Biochemist: A lone tryptophan sits among the many charged residues at this site on the Enterococcus [ribosomal protein bS18]-alanine N-acetyltransferase. Our binder is a nanobody, numbered sequentially along its chain.

Target: MNKLLNKEELPAKSEELLWQLAEASYQDGSPWTCEQFKQDLAAVDSHYLVLQPMEAFVSYRRVLDEAEIFNLAVLPEKKGQGLGKLLLQAVIQSCQSAGVERIFLEVRVRNFPAQALYLRMGFEIIGRRKNYYSHPQEDALIMEKKVRPASIK

Starting nanobody: EVQLLESGGGLVQPGGSLRLSCAASGFIFFYILLSWVRQAPGKGPEWVSGILLRSGRKYYADSVKGRFTISRDNSKNTLYLQMNSLRAEDTAVYYCARFGQYFGGLYLDYRGQGTLVTVSS

Co-folded model of the target and the binder:
């Protein structure tokens, strides 16, 4: 059974491994450079969930009642096994517990597998950013999931 | 590198208006909550207003409600503060600031160099 690690449990130089995983996972390569992963890992309020042995990860942040998922990457040979769903469920639960009401993400308009996953997980398309991505240039869809509060007390 | 660059400050008479701008650059991913913070001479910093990235939900300190309007243009990575009905007590250096959340508390992560607003007759 894969073990889920948070950011604080990652070994040194994990930015290189996360970058390599993102490079392999996204059809057009990692949306972030290795240095960008290093900077984000160093930020106090960034959150990472990583499936050992470095088979998949998700990165996100939350502030007040809003959260944003920045990366969701799965090794190509591990796709189709529900790992992306597992990570998203963990993020949604973490966000619910923290009082988040809305989770947002951006995805390439041609990334149909990711869109299908997000739709199944209750995300909805709410907008489109023209020429948001490069290499190649491509629009992004903006997607939103509304999250019920974990408890009312 | 991360930069927040404020502009639009100046000298204005009481009752006047100014619009402040903040250009954000070098940030890749972290503008979920952007805020204006001000610091009057000899006083501590005071949070003025904040806006969430996606919802656009706006928050204001009681001292500025009804007079100040925060907005952002995500396509230009720019934050604005429209200040109307200015008073002498609004005199301060105004900073654009990025806030994060840590153990349930909001914390100031980055701020710019600031822009001076002087309200004087």
């Amino acid at each position: 059974m894969n073990k889920l690690l948070n950011k604080e449990e990652l070994p040194a130089k994990s930015e290189e491994l996360l970058w390599q995983l993102a490079e392999a996972s996204y059809q057009d390569g990692s949306p972030w450079t290795c240095e960008q992963f290093k900077q984000d890992l160093a930020a106090v309020d960034s959150h990472y969930l990583v499936l050992q042995p470095m088979e998949a990860f998700v990165s996100y942040r939350r502030v007040l009642d809003e959260a944003e998922i920045f990366n969701l990457a799965v090794l190509p040979e591990k796709k189709g096994q529900g790992l992306g769903k597992l990570l998203l469920q963990a993020v949604i639960q973490s966000c619910q517990s923290a009082g988040v009401e809305r989770i947002f993400l951006e995805v390439r308009v041609r990334n149909f597998p990711a869109q299908a996953l997000y739709l199944r997980m209750g995300f909805e398309i709410i907008g489109r950013r023209k020429n948001y991505y490069s290499h190649p240039q491509e629009d992004a869809l903006i997607m939103e999931k509304k999250v019920r509060p974990a408890s009312i007390k | 590198e991360v930069q927040l660059l404020e502009s639009g400050g100046g000298l204005v008479q009481p009752g006047g208006s100014l619009r402040l701008s903040c250009a954000a650059s070098g940030f890749i991913f972290f503008y979920i909550l952007l805020s204006w913070v001000r610091q009057a001479p000899g006083k501590g910093p005071e949070w003025v207003s904040g806006i969430l990235l996606r919802s656009g939900r706006k928050y204001y300190a009681d001292s500025v409600k009804g007079r100040f309007t925060i907005s952002r243009d995500n396509s230009k990575n720019t934050l604005y503060l429209q200040m109307n009905s200015l008073r002498a007590e609004d005199t301060a250096v105004y900073y654009c600031a990025r806030f994060g959340q840590y153990f349930g508390g909001l914390y100031l992560d980055y701020r710019g160099q600031g822009t001076l607003v002087t309200v004087s007759s």

Structural biologist: Every structure and outcome here is a model's prediction, untested by experiment.

Biochemist: Nanobody I32, in CDR1, touches target R61 and V63, and Y102, in CDR3, touches target V44. Does binding go down after I32L and Y102D?

Structural biologist: No, predicted binding goes up, and both mutations are kept. L32 has the same partners while D102 only grazes V44, so the contacts don't explain the gain.

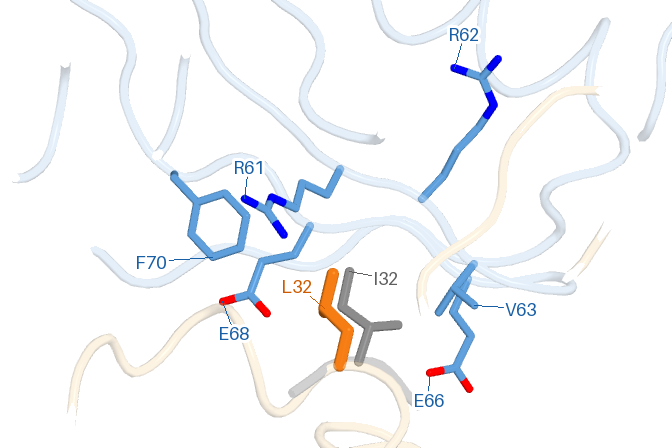
I32L near target R61 and V63, with the old side chain gray, the new orange and target residues blue. These views use one predicted model apiece and draw its polar contacts as dashes; some don't hold up in repeat predictions, and the text doesn't count them.

Biochemist: In CDR2, L52 rests against target E66 and L53 has no steady partner. Does the L52G, L53Y variant hold on as well?

Structural biologist: No, far less well in the model, with no reliable pose. Glycine may remove useful packing, or tyrosine may crowd the loop.

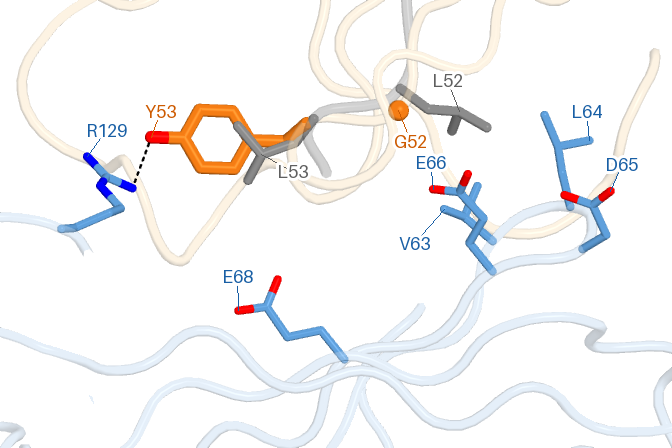
L52G and L53Y near target L64 and E66.

Biochemist: Is L32P with L34M and D102N an improvement? L32 contacts target R61 and V63, D102 grazes V44, and L34 lacks a partner.

Structural biologist: No, a large predicted step backward, without a dependable pose. Proline may distort the CDR1 backbone.

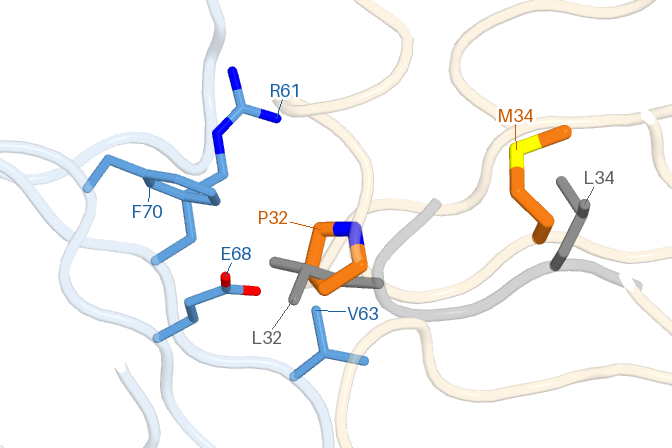
L32P and L34M near target R61 and V63.

Biochemist: Are I28F, F30H and R57K harmful or helpful? Only R57 currently has steady contact, pairing with target D65 near target R102.

Structural biologist: Neither, by prediction, so they aren't kept. K57 preserves the salt bridge and nanobody S55 gains a backbone hydrogen bond to target E66, but F28 and H30 merely skim the surface.

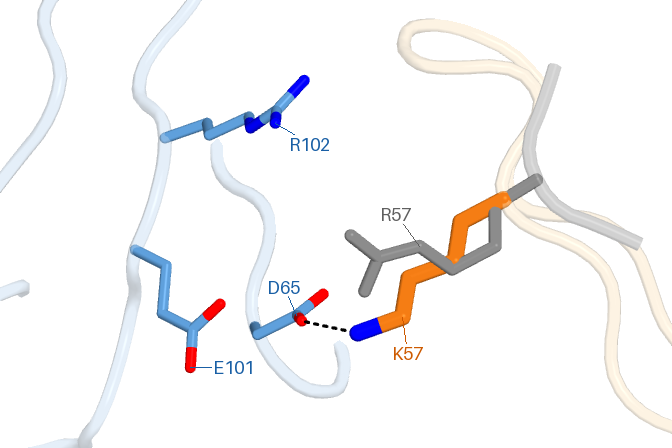
R57K near target D65 and R102.

Biochemist: Does binding rise after L52S and F99L? L52 leans on target E66, while F99 has no stable contact.

Structural biologist: No, computed binding falls, although S52 and nanobody Y59 gain hydrogen bonds to target E66 and D65 respectively, and L99 brushes V63. Exposed hydrogen bonds may not repay leucine's lost packing.

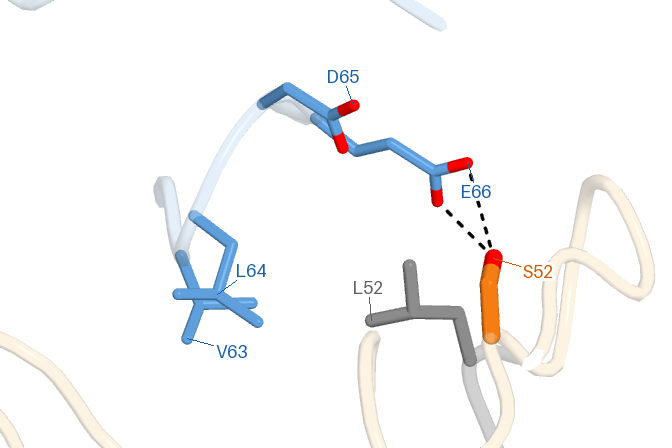
L52S near target D65 and E66.

Biochemist: S55 hydrogen-bonds to target E66, and L106 lies against target L64. True or false: S55G with L106F changes little.

Structural biologist: False; predicted binding deteriorates sharply, leaving the pose uncertain. The lost hydroxyl or the bulkier ring could be responsible.

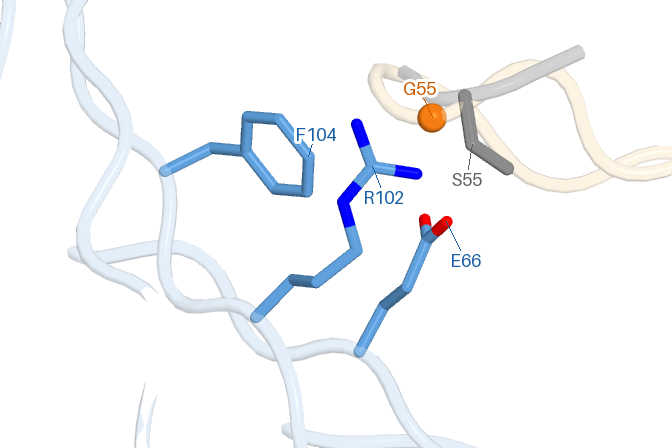
S55G near target E66 and F104.

Biochemist: F27 touches target W32 and Q36, R98 pairs with target D45, and L106 meets target L64. Does binding drop after F27R, R98K and L106V?

Structural biologist: Yes, steeply in the model, and no trustworthy pose emerges. Arginine may suit the tryptophan less than phenylalanine does, and the other two replacements have shorter reach.

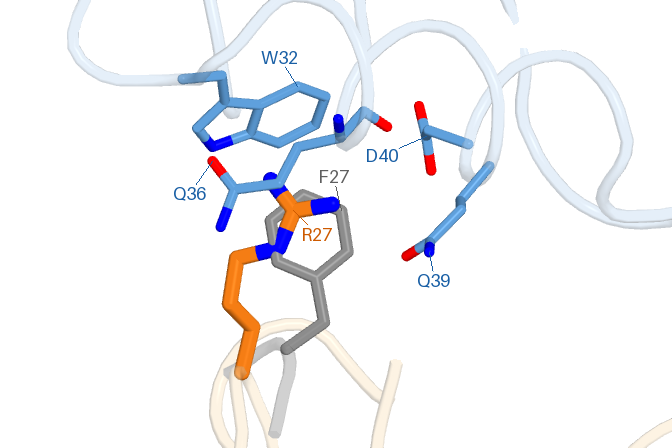
F27R, laid onto the earlier design's pose, near target W32 and Q36.

Biochemist: Does the L32Y, S55Q, R98Y variant hold on as well? The old residues meet target R61 and V63, E66, and D45, respectively.

Structural biologist: No, its predicted hold is much weaker and its placement unclear. Larger side chains may not fit at 32 and 55, and tyrosine cannot form a salt bridge.

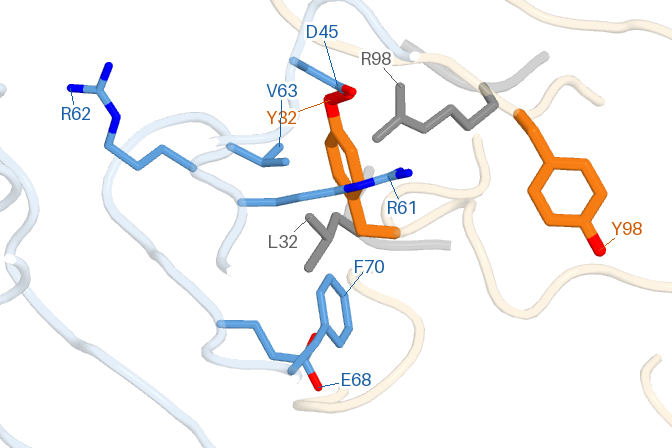
L32Y and R98Y near target D45, R61 and V63.

Biochemist: Is R98S with Q101A an improvement? R98 pairs with target D45; Q101 touches target V63 and hydrogen-bonds to the L64 backbone.

Structural biologist: No, a big computed setback, with no settled pose. Both replacements are probably too short to preserve those interactions.

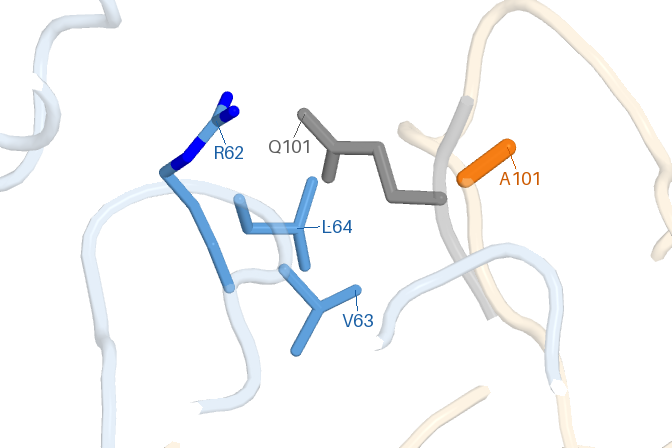
Q101A near target V63 and L64.

Biochemist: Do R54Q, R98Y and L106R harm or help? R54 forms salt bridges with target E68 and E106 and touches F104; the others meet target D45 and L64.

Structural biologist: They harm greatly, the model suggests, and it cannot place the nanobody reliably. Removing salt bridges while putting charge beside a leucine is plausibly costly.

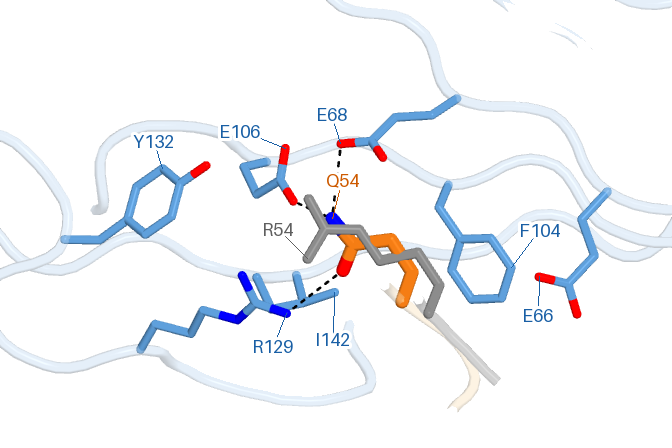
R54Q near target E68, F104 and E106.

Biochemist: L33 contacts target V63 and L64, and Y59 also touches L64. Does binding rise after L33F and Y59A?

Structural biologist: No, predicted binding stays flat, so neither is kept. F33 retains both partners and A59 loses contact; a new salt bridge from nanobody R57 to target E66 may compensate.

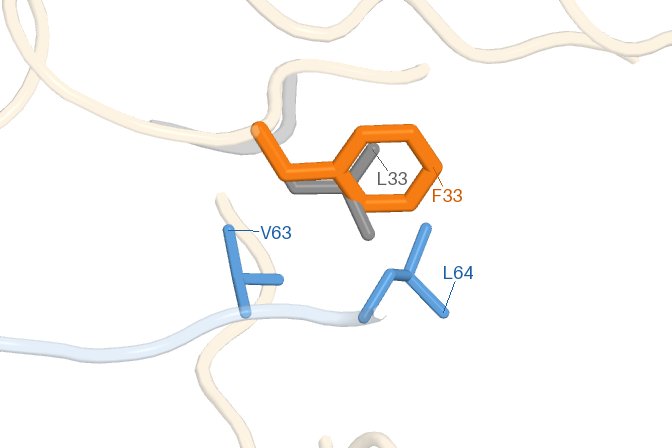
L33F near target V63 and L64.

Biochemist: True or false: F27K, L32F and S55D change little. F27 meets target W32 and Q36, L32 meets R61 and V63, and S55 bonds to E66.

Structural biologist: False; modelled binding deteriorates badly, without a convincing pose. Aspartate may repel E66, though either CDR1 mutation could contribute.

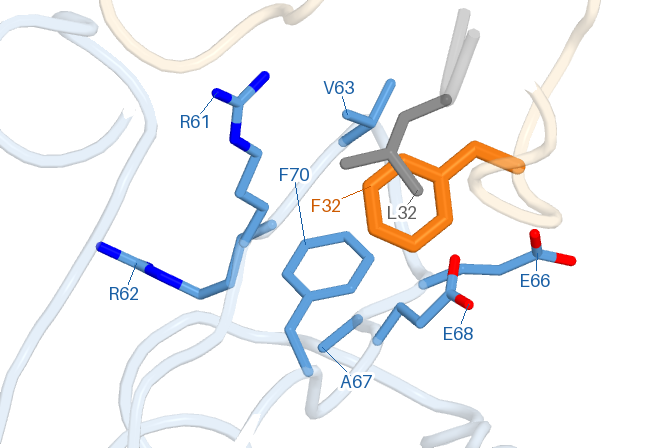
L32F near target R61 and V63.

Biochemist: R54 bridges target E68 and E106; Y107 touches target V44 and hydrogen-bonds to D45. Does binding go down after R54K and Y107H?

Structural biologist: Yes, it is predicted to. K54 keeps both salt bridges, though it packs less against E106, while H107 retains only V44. Losing D45 seems the likelier cause.

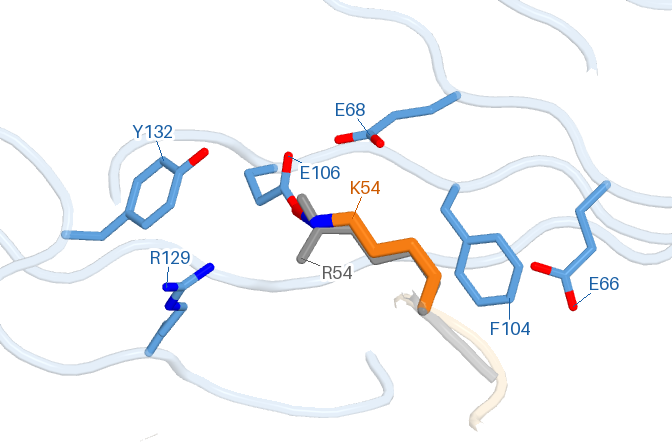
R54K near target E68, F104 and E106.

Biochemist: Does the R57K, F103G, G105R variant hold on as well? R57 pairs with target D65 near R102; the others lack steady contacts.

Structural biologist: Yes, even better by prediction, making it the best design so far. K57 keeps D65 without the close approach to positive R102, and G103 and R105 make no steady contact. Since R57K appeared earlier without a gain, a change in CDR3 shape may contribute.

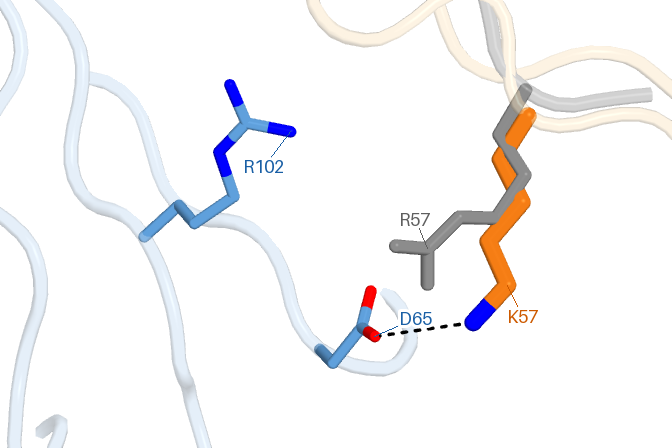
R57K near target D65 and R102.

Biochemist: Are F27V, L32D and Y59G an improvement on that? F27 now touches target Q36, L32 meets R61 and V63, and Y59 meets L64.

Structural biologist: No, a long step backward in the model, with the pose unresolved. All three probably sacrifice nonpolar packing.

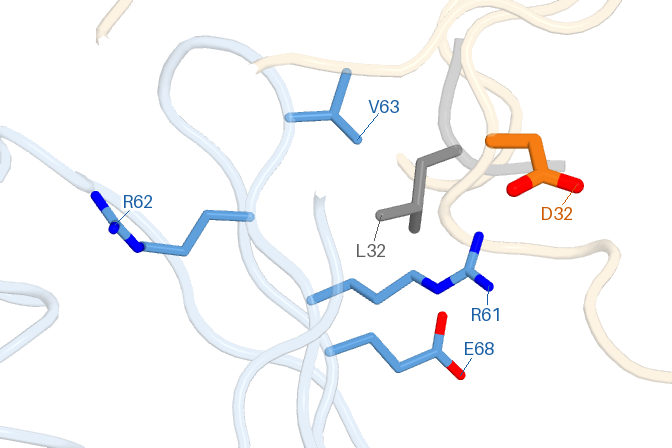
L32D near target R61 and V63.

Biochemist: Are F29W, L52R and Q101F harmful or helpful? F29 grazes target D40, R61 and F70, L52 touches E66, and Q101 holds V63 and the L64 backbone.

Structural biologist: Very harmful, by prediction, with no clear pose. Phenylalanine cannot make glutamine's hydrogen bond, and the added bulk may crowd the interface.

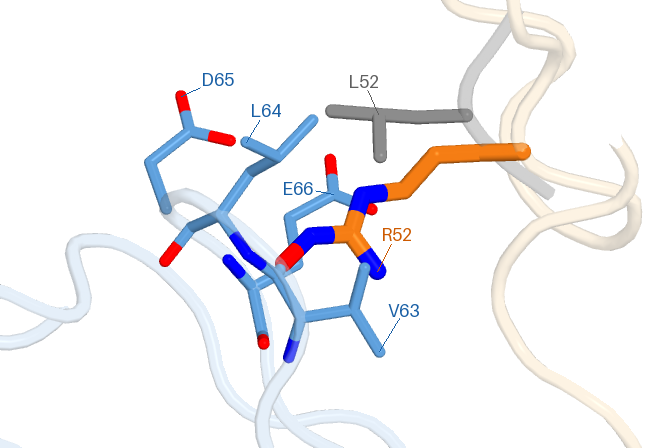
L52R near target L64 and E66.

Biochemist: Does binding rise after L52G, G100I and D102Y? L52 rests on target E66, G100 grazes D45, and D102 now sits against V44.

Structural biologist: No, computed binding falls. I100 meets D45 and Y102 keeps V44, but G52 scarcely reaches E66. Despite new contacts elsewhere, nanobody Y107 loses its V44 packing and D45 hydrogen bond, perhaps because CDR3 shifts.

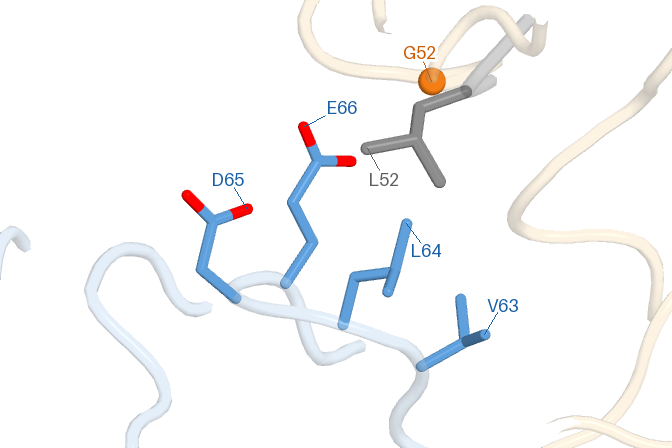
L52G near target L64 and E66.

Biochemist: True or false: I28F, F29S and R54K change little. I28 brushes target W32, F29 grazes D40, R61 and F70, and R54 bridges E68 and E106.

Structural biologist: False; predicted binding improves, and all three are kept. F28 settles against target W32 and D40, S29 has no steady partner, and K54 keeps both salt bridges. Nanobody Y31 also gains target F70. Better aromatic packing is a plausible reason, though no mutation is isolated.

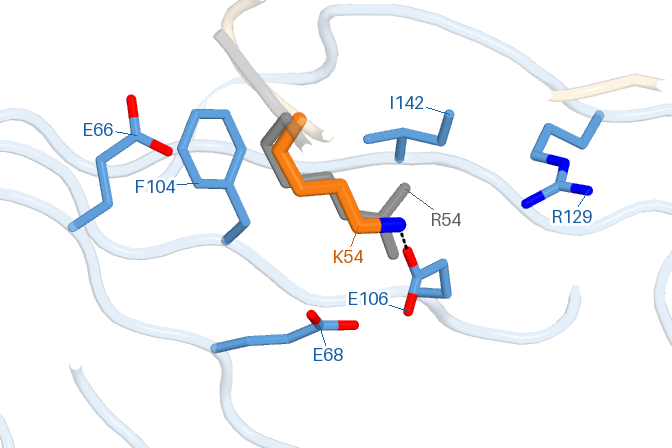
R54K near target E68, E106 and R129.

Biochemist: Which design is best overall?

Structural biologist: This last variant, with a confident interface and predicted binding far better than at the start. It carries I28F, F29S, I32L, R54K, R57K, Y102D, F103G and G105R.

Final nanobody: EVQLLESGGGLVQPGGSLRLSCAASGFFSFYLLLSWVRQAPGKGPEWVSGILLKSGKKYYADSVKGRFTISRDNSKNTLYLQMNSLRAEDTAVYYCARFGQDGGRLYLDYRGQGTLVTVSS

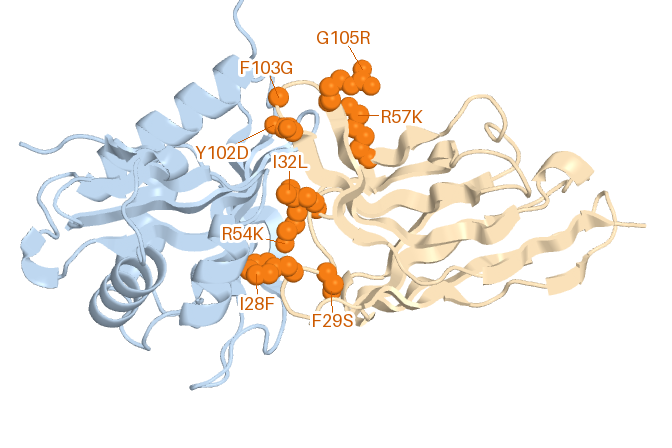
The final complex, with the target pale blue, the nanobody pale orange and mutated side chains as orange spheres.

Biochemist: What does this target want from a binder?

Structural biologist: The predictions favor aromatics at nanobody 27, 28 and 31, against target W32 and F70, and leucines at 32, 52 and 106 around target V63 and L64, with leucine or phenylalanine at 33. They favor positive side chains at 54, for target E68 and E106, and at 57, for D65. Nanobody S55, Q101 and Y107 supply hydrogen bonds to target E66, the L64 backbone and D45.

Because mutations come in groups, individual blame is uncertain. Every variant replacing nanobody R98 fares far worse, although its salt bridge is absent from the final model. The predictions also argue against shrinking L52, putting proline, charge or rings at 32, and giving up F27 or those hydrogen bonds.